The target is an ATP synthase F1 complex delta/epsilon subunit N-terminal domain-containing protein from Alphaproteobacteria.

Target sequence: MGKTMHTLTVKVLSHDGCQFDGEVASINIPSTGGPLGILPNHTPLMTSLVKGDVVIQKIDGSNKTISINGGVLDIKKDGVMILVS

Starting antibody Fv, with VH and VL each numbered sequentially: VH: EVHLVESGGALVKPGGSLKLSCAASGFTLSNSLMSWVRQTPDKRLEWVATIFRSGKTPYYPDSVKGQFTISRDNAKNTLYLQMSSLKSEDTAMYYCSIVDDDDDEYWGQGTSVTVSS VL: DVLMTQTPLSLPVSLGDQASISCKSSQSLLSSNGDTYLEWYLQKPGQSPKLLVYKVSDRVSGVPDRFSGSGSGTDFTLKISRVEAEDLGTYYCFQSVNIPFAFGGGTKLEIK

In silico complex, binder last:
């Protein structure tokens, strides 16, 4: 079962180490172009992040929030990397 | 050709433990979505555990959370279900179900678990 | 938790009849991405479940076009236009929008 169960693999890194690493339903991020929602199978994208919150919607319906001062978002076919400051 | 073979089902007493295996052949488990589903004697199907493609965070219903642990060994191409503190309501046929990297879905034939005094 | 209710429990048919199986959910199965994650499985006697239809109406490759899924929100239907002997068994609907994921109670399609 689970043919339609698609998830987003997300890693959030800072200079101090890994802040999050896992499979999630979606993320919302503070990009330079405004708030951006990322769903599974999003097309490749690289963009800068501004001060705000990275909100991670977990598969169980709960949320995790990581406050950031800025960073870089890198979306690839095999996962999402977020480098935060 | 793709095969999933469950094993490890047994008759056990209440409070006992079992570890079920699901061996895959004909494809590789890495990047697969993997689940255990049980069928109780009344033919109801219940989702029991899922581990998503990254293999990092497993999910369970509250009925088995803290009692069952899903895991995989990519080198052995095998999915596991560790069951502890077994109760009579855990009596069922246990199926593994896998969705591969191409979104093709496979099921094994099941392994029987009976929890009885 | 999302409750999945199937009717009828048993559906006796003659070969060549149309069959219609209902599945109702206690909550909408519409996901935030705009898809509805409702699936239909067939379990033939002595076999494991097999996926027939996903996203309400999409047939898995190799499933005959006599199988037709429909519905939205909380109300869903699987229709079989001309029942064949290979279609006999128990049909289950399944939702994968909310944990815990859940199957319906089953509908047994059998010969009159």
């Amino acid at each position: 079962m689970g043919k339609t169960m698609h998830t987003l693999t997300v890693k959030v890194l800072s200079h101090d180490g890994c802040q999050f690493d896992g499979e999630v339903a979606s993320i919302n991020i503070p990009s330079t172009g405004g708030p951006l929602g990322i769903l599974p199978n999003h097309t490749p994208l690289m963009t800068s992040l501004v001060k705000g919150d990275v909100v991670i919607q977990k598969i169980d319906g709960s949320n995790k929030t990581i406050s950031i001062n800025g960073g870089v978002l890198d979306i690839k076919k095999d996962g999402v990397m977020i480098l935060v400051s | 050709e793709v095969h999933l073979v469950e094993s490890g089902g047994a008759l056990v007493k209440p409070g006992g433990s079992l570890k079920l295996s699901c061996a895959a052949s004909g494809f590789t488990l890495s990047n697969s979505l993997m689940s255990w589903v049980r069928q109780t004697p009344d033919k109801r199907l219940e989702w029991v555990a899922t581990i998503f493609r990254s293999g990092k965070t497993p999910y369970y219903p509250d009925s088995v959370k803290g009692q069952f642990t899903i895991s995989r060994d990519n080198a052995k191409n095998t999915l596991y279900l560790q069951m502890s503190s077994l109760k009579s309501e855990d009596t069922a046929m246990y199926y593994c179900s896998i969705v591969d990297d191409d979104d093709d879905e496979y099921w094994g034939q099941g392994t029987s678990v009976t929890v009885s005094s | 938790d999302v409750l999945m209710t199937q009717t009828p429990l048993s559906l006796p048919v003659s070969l060549g009849d149309q069959a219609s199986i209902s599945c109702k959910s206690s909550q909408s199965l519409l996901s935030s991405n705009g898809d509805t994650y409702l699936e239909w499985y067939l379990q033939k006697p002595g076999q494991s479940p097999k996926l027939l239809v996903y996203k309400v109406s999409d047939r898995v490759s190799g499933v005959p076009d006599r199988f037709s899924g429909s519905g939205s929100g909380t109300d869903f239907t699987l229709k079989i236009s001309r029942v064949e002997a290979e279609d006999l068994g128990t049909y289950y609907c399944f939702q994968s929008v909310n944990i815990p994921f859940a199957f319906g109670g089953g509908t047994k399609l059998e010969i009159k």

None of these binders has been made or tested, so all structures and binding effects are predictions.

## Candidate 1: CDR-H2 and CDR-L3

With VH R53A and VL F94Y included, the binder is predicted to track the starting design, our first reference, closely. VH Ala53 forms a backbone hydrogen bond to target Glu23, which the arginine only grazes. VL Tyr94 stays against target Met1 but loses the phenylalanine's contact with Met5. These changes may offset each other, and neither mutation is kept.

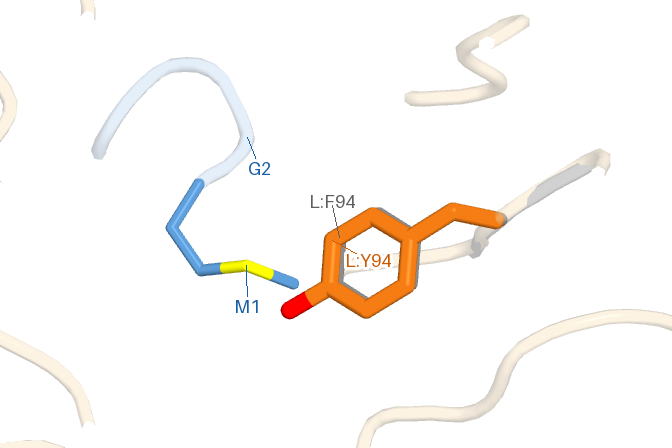
VL F94Y near target Met1 and Gly2, with the old side chain (overlaid on the new pose) gray, the new one orange and target residues blue. Only one of the repeated predictions is pictured each time, with dashes for its possible hydrogen bonds; the discussion ignores those that don't recur across predictions.

## Candidate 2: CDR-H2 and CDR-H3

For VH K56N with VH D103L, the predicted consequence is that binding worsens. In the reference, VH Lys56 forms a salt bridge with target Asp21, and the backbone of VH Asp103 hydrogen-bonds to target Lys3. Neutral asparagine cannot supply that charge pairing, but the candidate has no reliable pose, and neither mutation can be singled out.

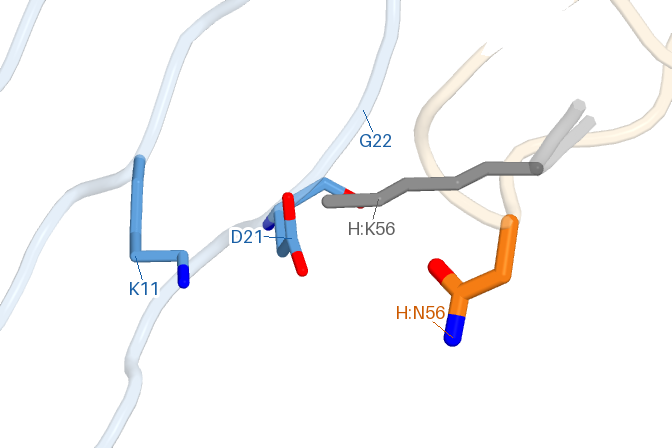
VH K56N with target Lys11, Asp21 and Gly22.

## Candidate 3: CDR-H2 and CDR-H3

Predicted affinity after VH Y59W and VH D103G stands far below that of the reference. VH Tyr59 originally lies against target Ile59 and Asp60. Tryptophan may be too bulky there, and glycine may loosen CDR-H3 beside target Lys3, though the modelled complex is too uncertain to confirm either idea.

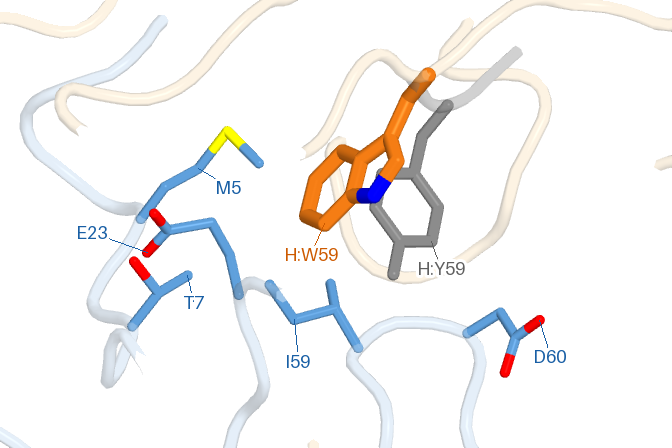
VH Y59W with target Met5, Thr7, Glu23, Ile59 and Asp60.

## Candidate 4: CDR-L1

As a result of VL Y37K, predicted affinity increases. The tyrosine rests against target Thr4, whereas the lysine makes only glancing contact, so the contacts do not explain the gain. A flexible polar side chain may suit this small hydroxyl-bearing neighbour better than a large ring. This candidate becomes the reference.

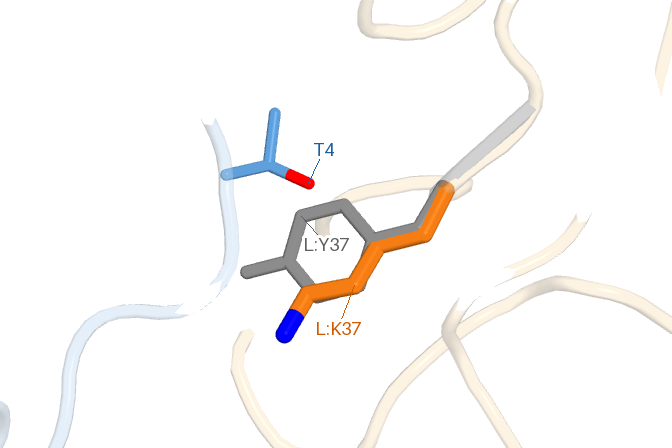
VL Y37K beside target Thr4, with the old binder overlaid on the new pose.

## Candidate 5: CDR-H2, CDR-H3 and CDR-L3

If the binder takes on VH F52N, VH D103G, VL F94I and VL S96R, its predicted engagement with the target is severely impaired. In the reference, VH Phe52, VL Phe94 and VL Ser96 all touch target Met5, while VH Asp103 bonds to target Lys3 and His6. Removing aromatic rings and introducing a long, charged arginine could spoil the methionine's surroundings, but no dependable pose emerges to test this.

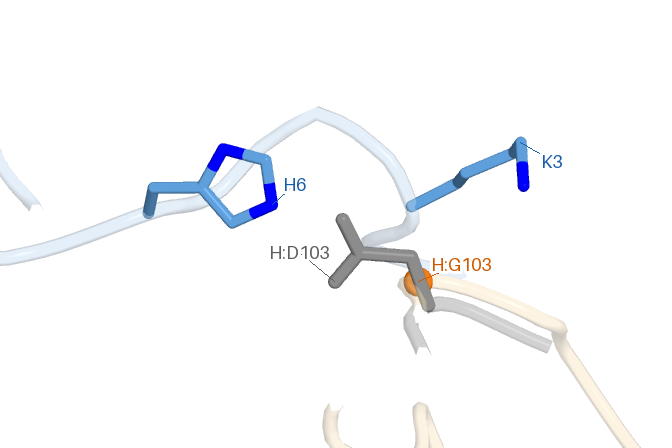
VH D103G with target Lys3 and His6, the candidate overlaid on the earlier design's pose.

## Candidate 6: CDR-L3

In silico, the affinity of the VL N98R and VL I99A variant improves over the reference. VL Arg98 settles against target Asp60, which the asparagine scarcely reaches. VL Ala99 keeps the isoleucine's contacts with target Ile59 and Asp60 and adds a backbone-to-backbone hydrogen bond with Ile59. The smaller side chain may let the main chains approach, and a positive charge plausibly suits the acidic neighbour. Both mutations enter the reference, their separate contributions unknown.

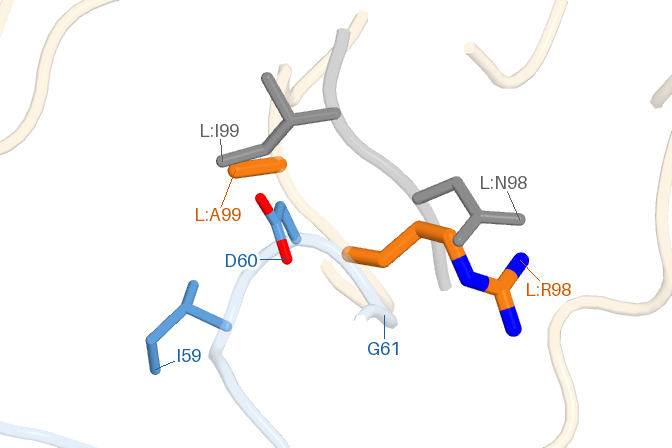
VL I99A and N98R with target Ile59, Asp60 and Gly61.

## Candidate 7: CDR-L1

With VL S32P included, the binder is expected to stay level with the reference. The serine merely brushes target Ala25, Ser26 and Leu39, and the proline likewise brushes Ser26 and Leu39. This peripheral site apparently tolerates a stiffer backbone without benefiting, and the mutation is not retained.

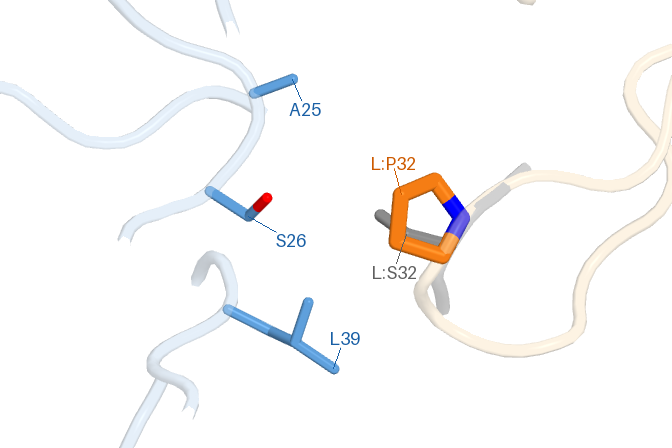
VL S32P with target Ala25, Ser26 and Leu39.

## Candidate 8: CDR-H2, CDR-H3, CDR-L1 and CDR-L3

The combination of VH S54G, VH E105D, VL L38Y and VL A99Y has weaker binding as its predicted consequence. VH Gly54 lacks the hydroxyl that bonds to target Glu23. The shorter VH Asp105 still bonds to the backbone of target Met1, but loses its packing there and its bond to Lys3. VL Tyr99 gives up the backbone bond to target Ile59, consistent with a preference for a small residue. VL position 38 makes no stable target contact in either form. Any of these mutations could contribute.

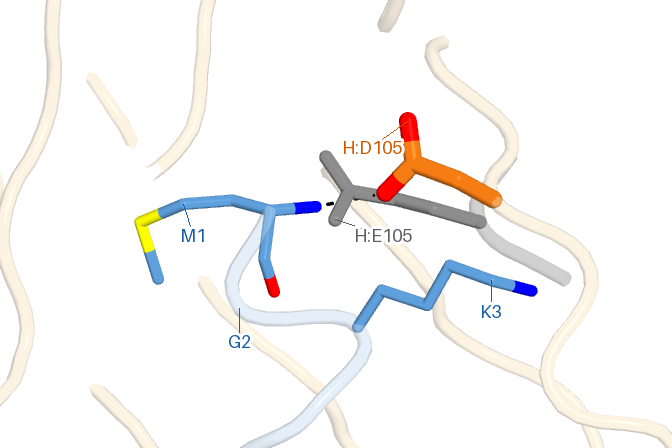
VH E105D with target Met1, Gly2 and Lys3.

## Candidate 9: CDR-L3

Computed affinity after VL S96M and VL F101L stands far below that of the reference. VL Met96 touches target Gly2, Thr4 and Met5 but cannot reproduce the serine's hydrogen bond to Thr4, and VL Glu39 also loses its bond to that threonine. VL Leu101 retains target Met5 but falls short of Ile59. The added nonpolar contact seems a poor exchange for the polar bonds and the ring's reach.

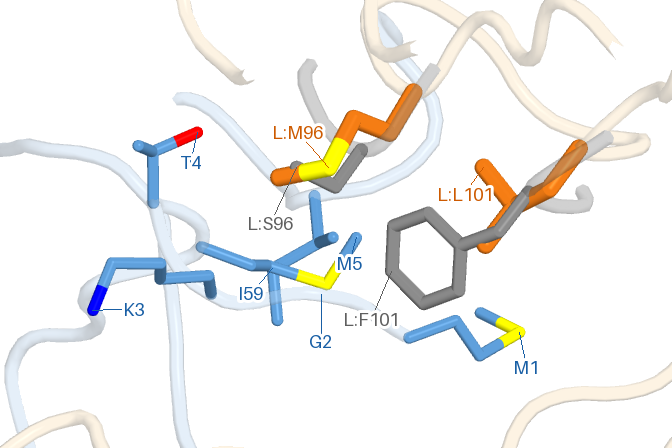
VL S96M and F101L with target Met1 through Met5 and Ile59.

## Candidate 10: CDR-H3

As a result of VH D103G alone, predicted affinity decreases. The backbone hydrogen bond to target Lys3 survives, but VH Glu105 and VL Lys37 lose their bonds to the backbone of target Lys3 and Thr4, respectively. Glycine may leave the loop too mobile to support this network. It probably also contributes to the declines in candidates 3 and 5.

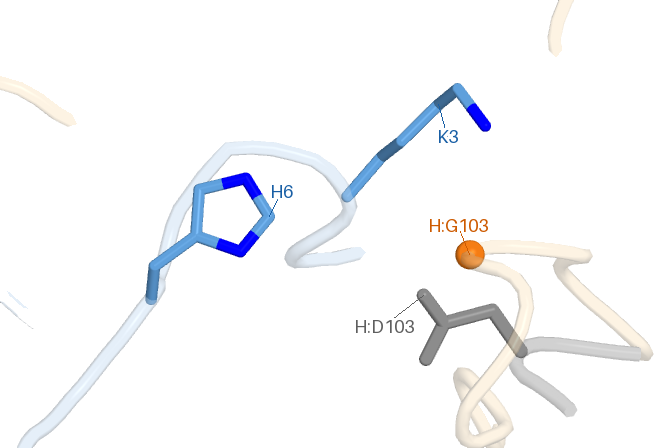
VH D103G with target Lys3 and His6.

## Candidate 11: CDR-H3 and the VL framework

If the binder takes on VH S97N and VL Y54F, its modelled engagement with the target is impaired. VH Asn97 touches target Met1 without making the serine's hydrogen bond to its backbone, and VH Glu105 loses its packing with Met1 and its bond to target Lys3. VL Phe54 preserves the tyrosine's contacts with target Lys3 and Thr4. Crowding near Met1 is a plausible cause, although the missing tyrosine hydroxyl could also matter.

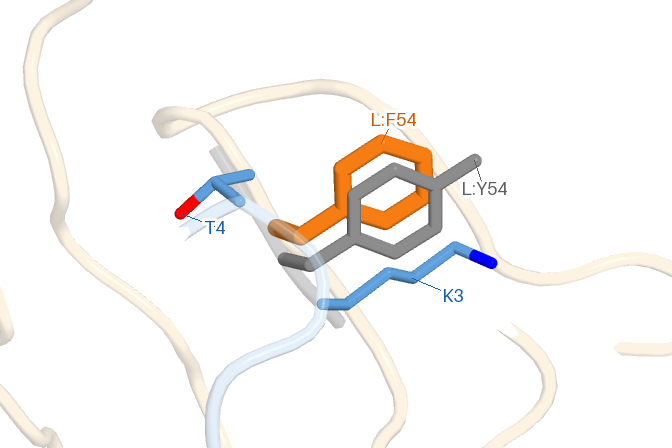
VL Y54F with target Lys3 and Thr4.

## Candidate 12: CDR-H2 and CDR-L1

In silico, the affinity of the VH S54T and VL S32P variant is on par with the reference. VH Thr54 keeps the serine's hydrogen bond to target Glu23 and adds one to Thr9, while VL Pro32 stays peripheral. Since the proline alone changes little, the threonine also appears neutral despite its extra bond. The reference is unchanged.

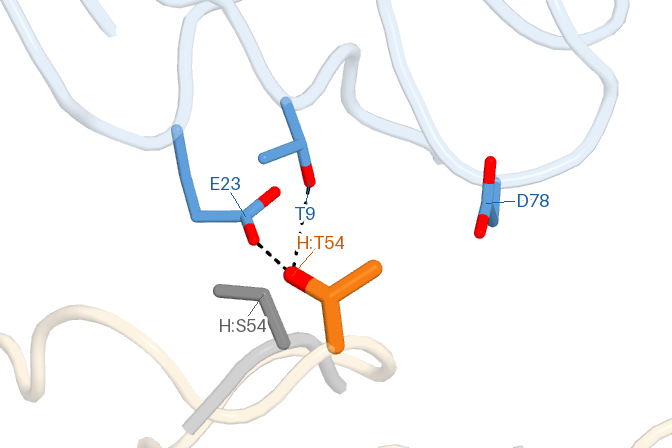
VH S54T with target Thr9, Glu23 and Asp78.

## Candidate 13: CDR-H2, CDR-H3, CDR-L1 and CDR-L3

As long as VH Y59M, VH D103H, VL N33I and VL S96N are included together, the binder is predicted to track the reference closely. VH Met59 keeps contact with target Ile59 and reaches Asp60 but loses the tyrosine's bond to Glu23. VH His103 retains the backbone bond to target Lys3 and engages His6, while VL Ile33 leans on target Leu39. VL Asn96, polar like serine, preserves the bond to target Thr4 and adds one to Met1. Lost contacts between VH and target Met1 may cancel these gains, and the set is not adopted.

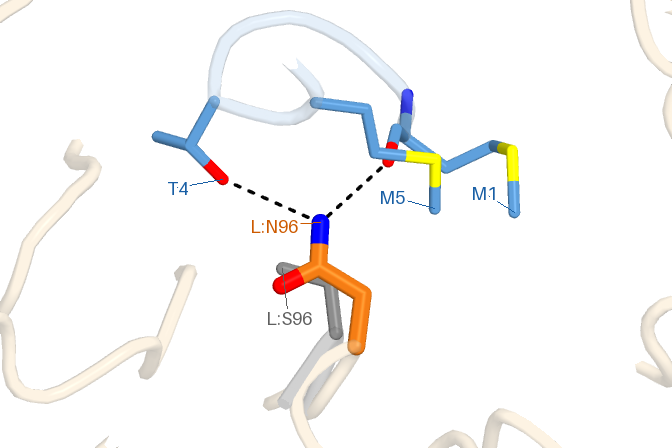
VL S96N with target Met1, Thr4 and Met5, the old binder overlaid on the new pose.

## Candidate 14: CDR-H2 and CDR-L1

For VH S54T with VL S31G, N33D and K37H, the predicted consequence is that binding improves. VL His37 replaces the lysine's bond to the backbone of target Thr4 with packing and a hydrogen bond to the threonine itself, a fitting role for a compact polar ring. VH Thr54 shifts from target Glu23 to Thr9 and Asp78. VL positions 31 and 33 have little or no target contact before or after.

The gain comes despite loss of the salt bridge between VH Lys56 and target Asp21. Given candidate 12, the VL mutations are the likelier source, but none is isolated. All four join the reference.

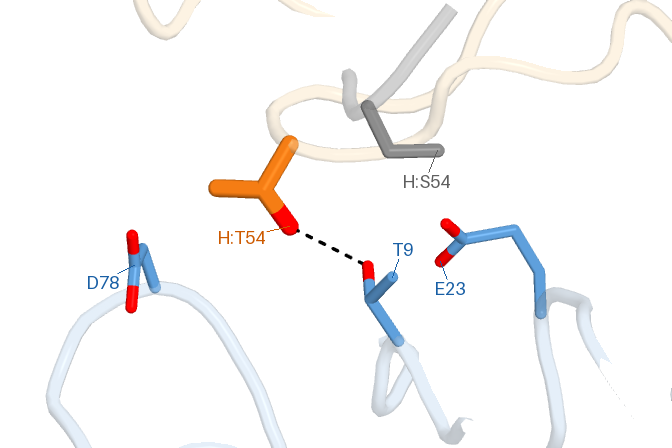
VH S54T with target Thr9, Glu23 and Asp78.

## Candidate 15: CDR-H2 and CDR-L2

Predicted affinity after VH P58I and VL V60D stands above that of the reference. VL Asp60 forms a salt bridge with target Lys3, where the valine has no lasting contact. VH position 58 stays off the target, yet its loop's contacts rearrange, with VH Phe52 gaining target Met5 and the backbones of VH Arg53 and Thr54 bonding to target Glu23. Both the charge pairing and the removal of proline's constraint may help, and both mutations are carried forward.

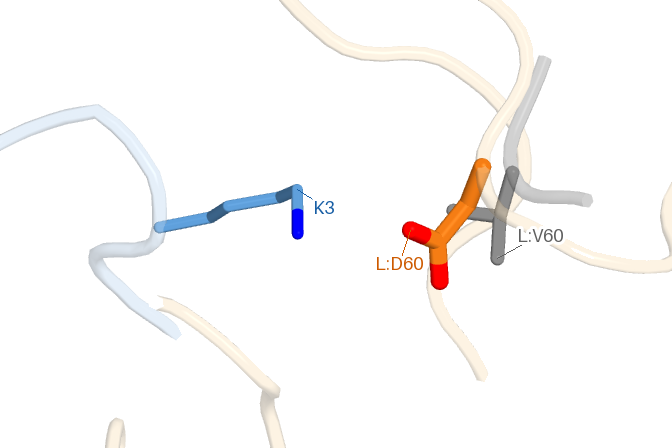
VL V60D with target Lys3.

## Candidate 16: CDR-H2 and CDR-H3

As a result of VH F52N and VH D103T, predicted affinity decreases sharply. VH Phe52 spans target Met5, Thr7, Glu23 and Ile59, whereas asparagine reaches only Glu23. VH Thr103 keeps the backbone bond to target Lys3 but loses the aspartate's interactions with His6. A small amide probably cannot cover the largely nonpolar patch beneath the ring, although neither mutation is tested alone.

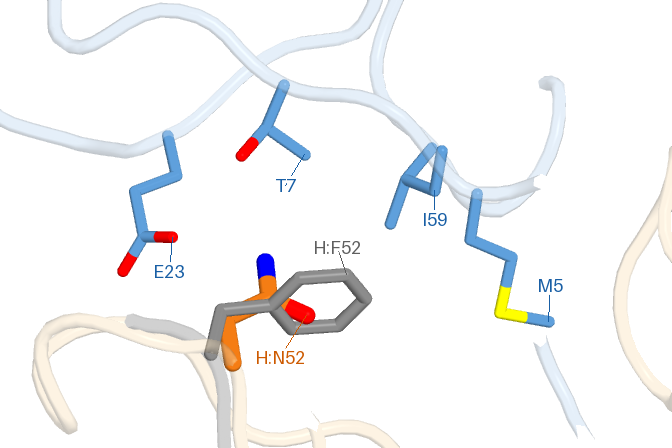
VH F52N with target Met5, Thr7, Glu23 and Ile59.

## Candidate 17: CDR-H3, CDR-L1 and CDR-L3

If the binder takes on VH S97T, VH D104Y, VL S32G and VL R98Y, its predicted engagement with the target is greatly impaired. VH Thr97 keeps the bond to target Met1, VH position 104 still only skims target Lys3, and VL Gly32 loses marginal contacts. VL Tyr98 rests on target Gly61, and the backbone bond of VL Ala99 moves from target Ile59 to Asp60. These modest shifts do not explain so large a decline, though removing charges near the oppositely charged target Lys3 and Asp60 may contribute.

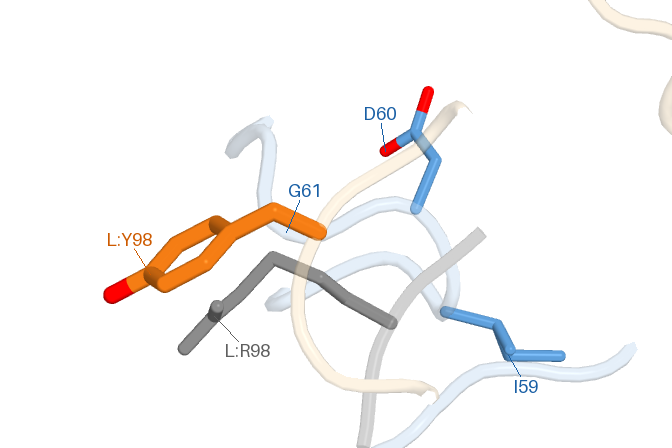
VL R98Y with target Ile59, Asp60 and Gly61.

## The resulting design and the target's preferences

The best design is candidate 15, which carries VH S54T and P58I with VL S31G, N33D, Y37H, V60D, N98R and I99A. It is predicted to bind far better than the starting design, with a confidently modelled interface.

Final sequence: VH: EVHLVESGGALVKPGGSLKLSCAASGFTLSNSLMSWVRQTPDKRLEWVATIFRTGKTIYYPDSVKGQFTISRDNAKNTLYLQMSSLKSEDTAMYYCSIVDDDDDEYWGQGTSVTVSS VL: DVLMTQTPLSLPVSLGDQASISCKSSQSLLGSDGDTHLEWYLQKPGQSPKLLVYKVSDRDSGVPDRFSGSGSGTDFTLKISRVEAEDLGTYYCFQSVRAPFAFGGGTKLEIK

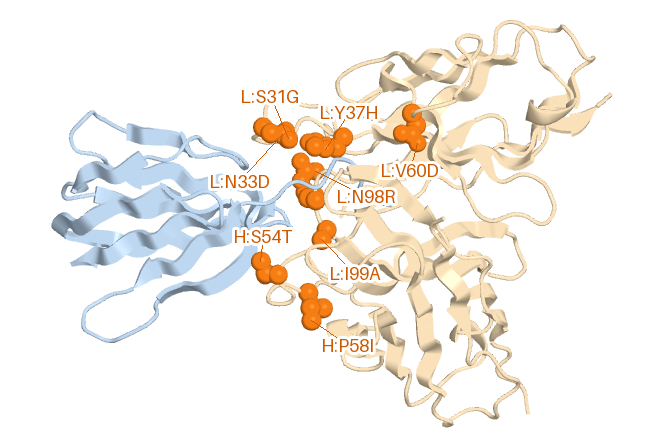
The final complex, with the target pale blue, the binder pale orange and side chains that differ from the start as orange spheres.

The predictions favor a binder that encloses the target's N-terminal residues between VH and VL. Target Met1 sits among the largely nonpolar side chains of VH Val37, Trp47 and Trp107 and VL Tyr41, Phe94 and Phe101, its backbone held by VH Ser97 and Glu105. Aromatic rings at VH 52 and VL 101 bridge target Met5 and Ile59.

Around this core, the models favor matched polar groups. Target Lys3 pairs with an acid at VL 60, Thr4 with hydrogen-bonding side chains at VL 37, 39 and 96, and His6 with aspartate, or possibly histidine, at VH 103. Target Glu23 suits the CDR-H2 backbone and a small hydroxyl-bearing residue at VH 54. Near target Ile59 and Asp60, the preferred pairing is arginine at VL 98 with a small residue at VL 99.

The clearest mutation to avoid is glycine at VH 103. On the less direct evidence of combined mutations, the predictions also disfavor losing the rings at VH 52 and VL 101, enlarging VH Ser97, shortening VH Glu105, and placing long side chains at VL 96 or bulky ones at VL 99.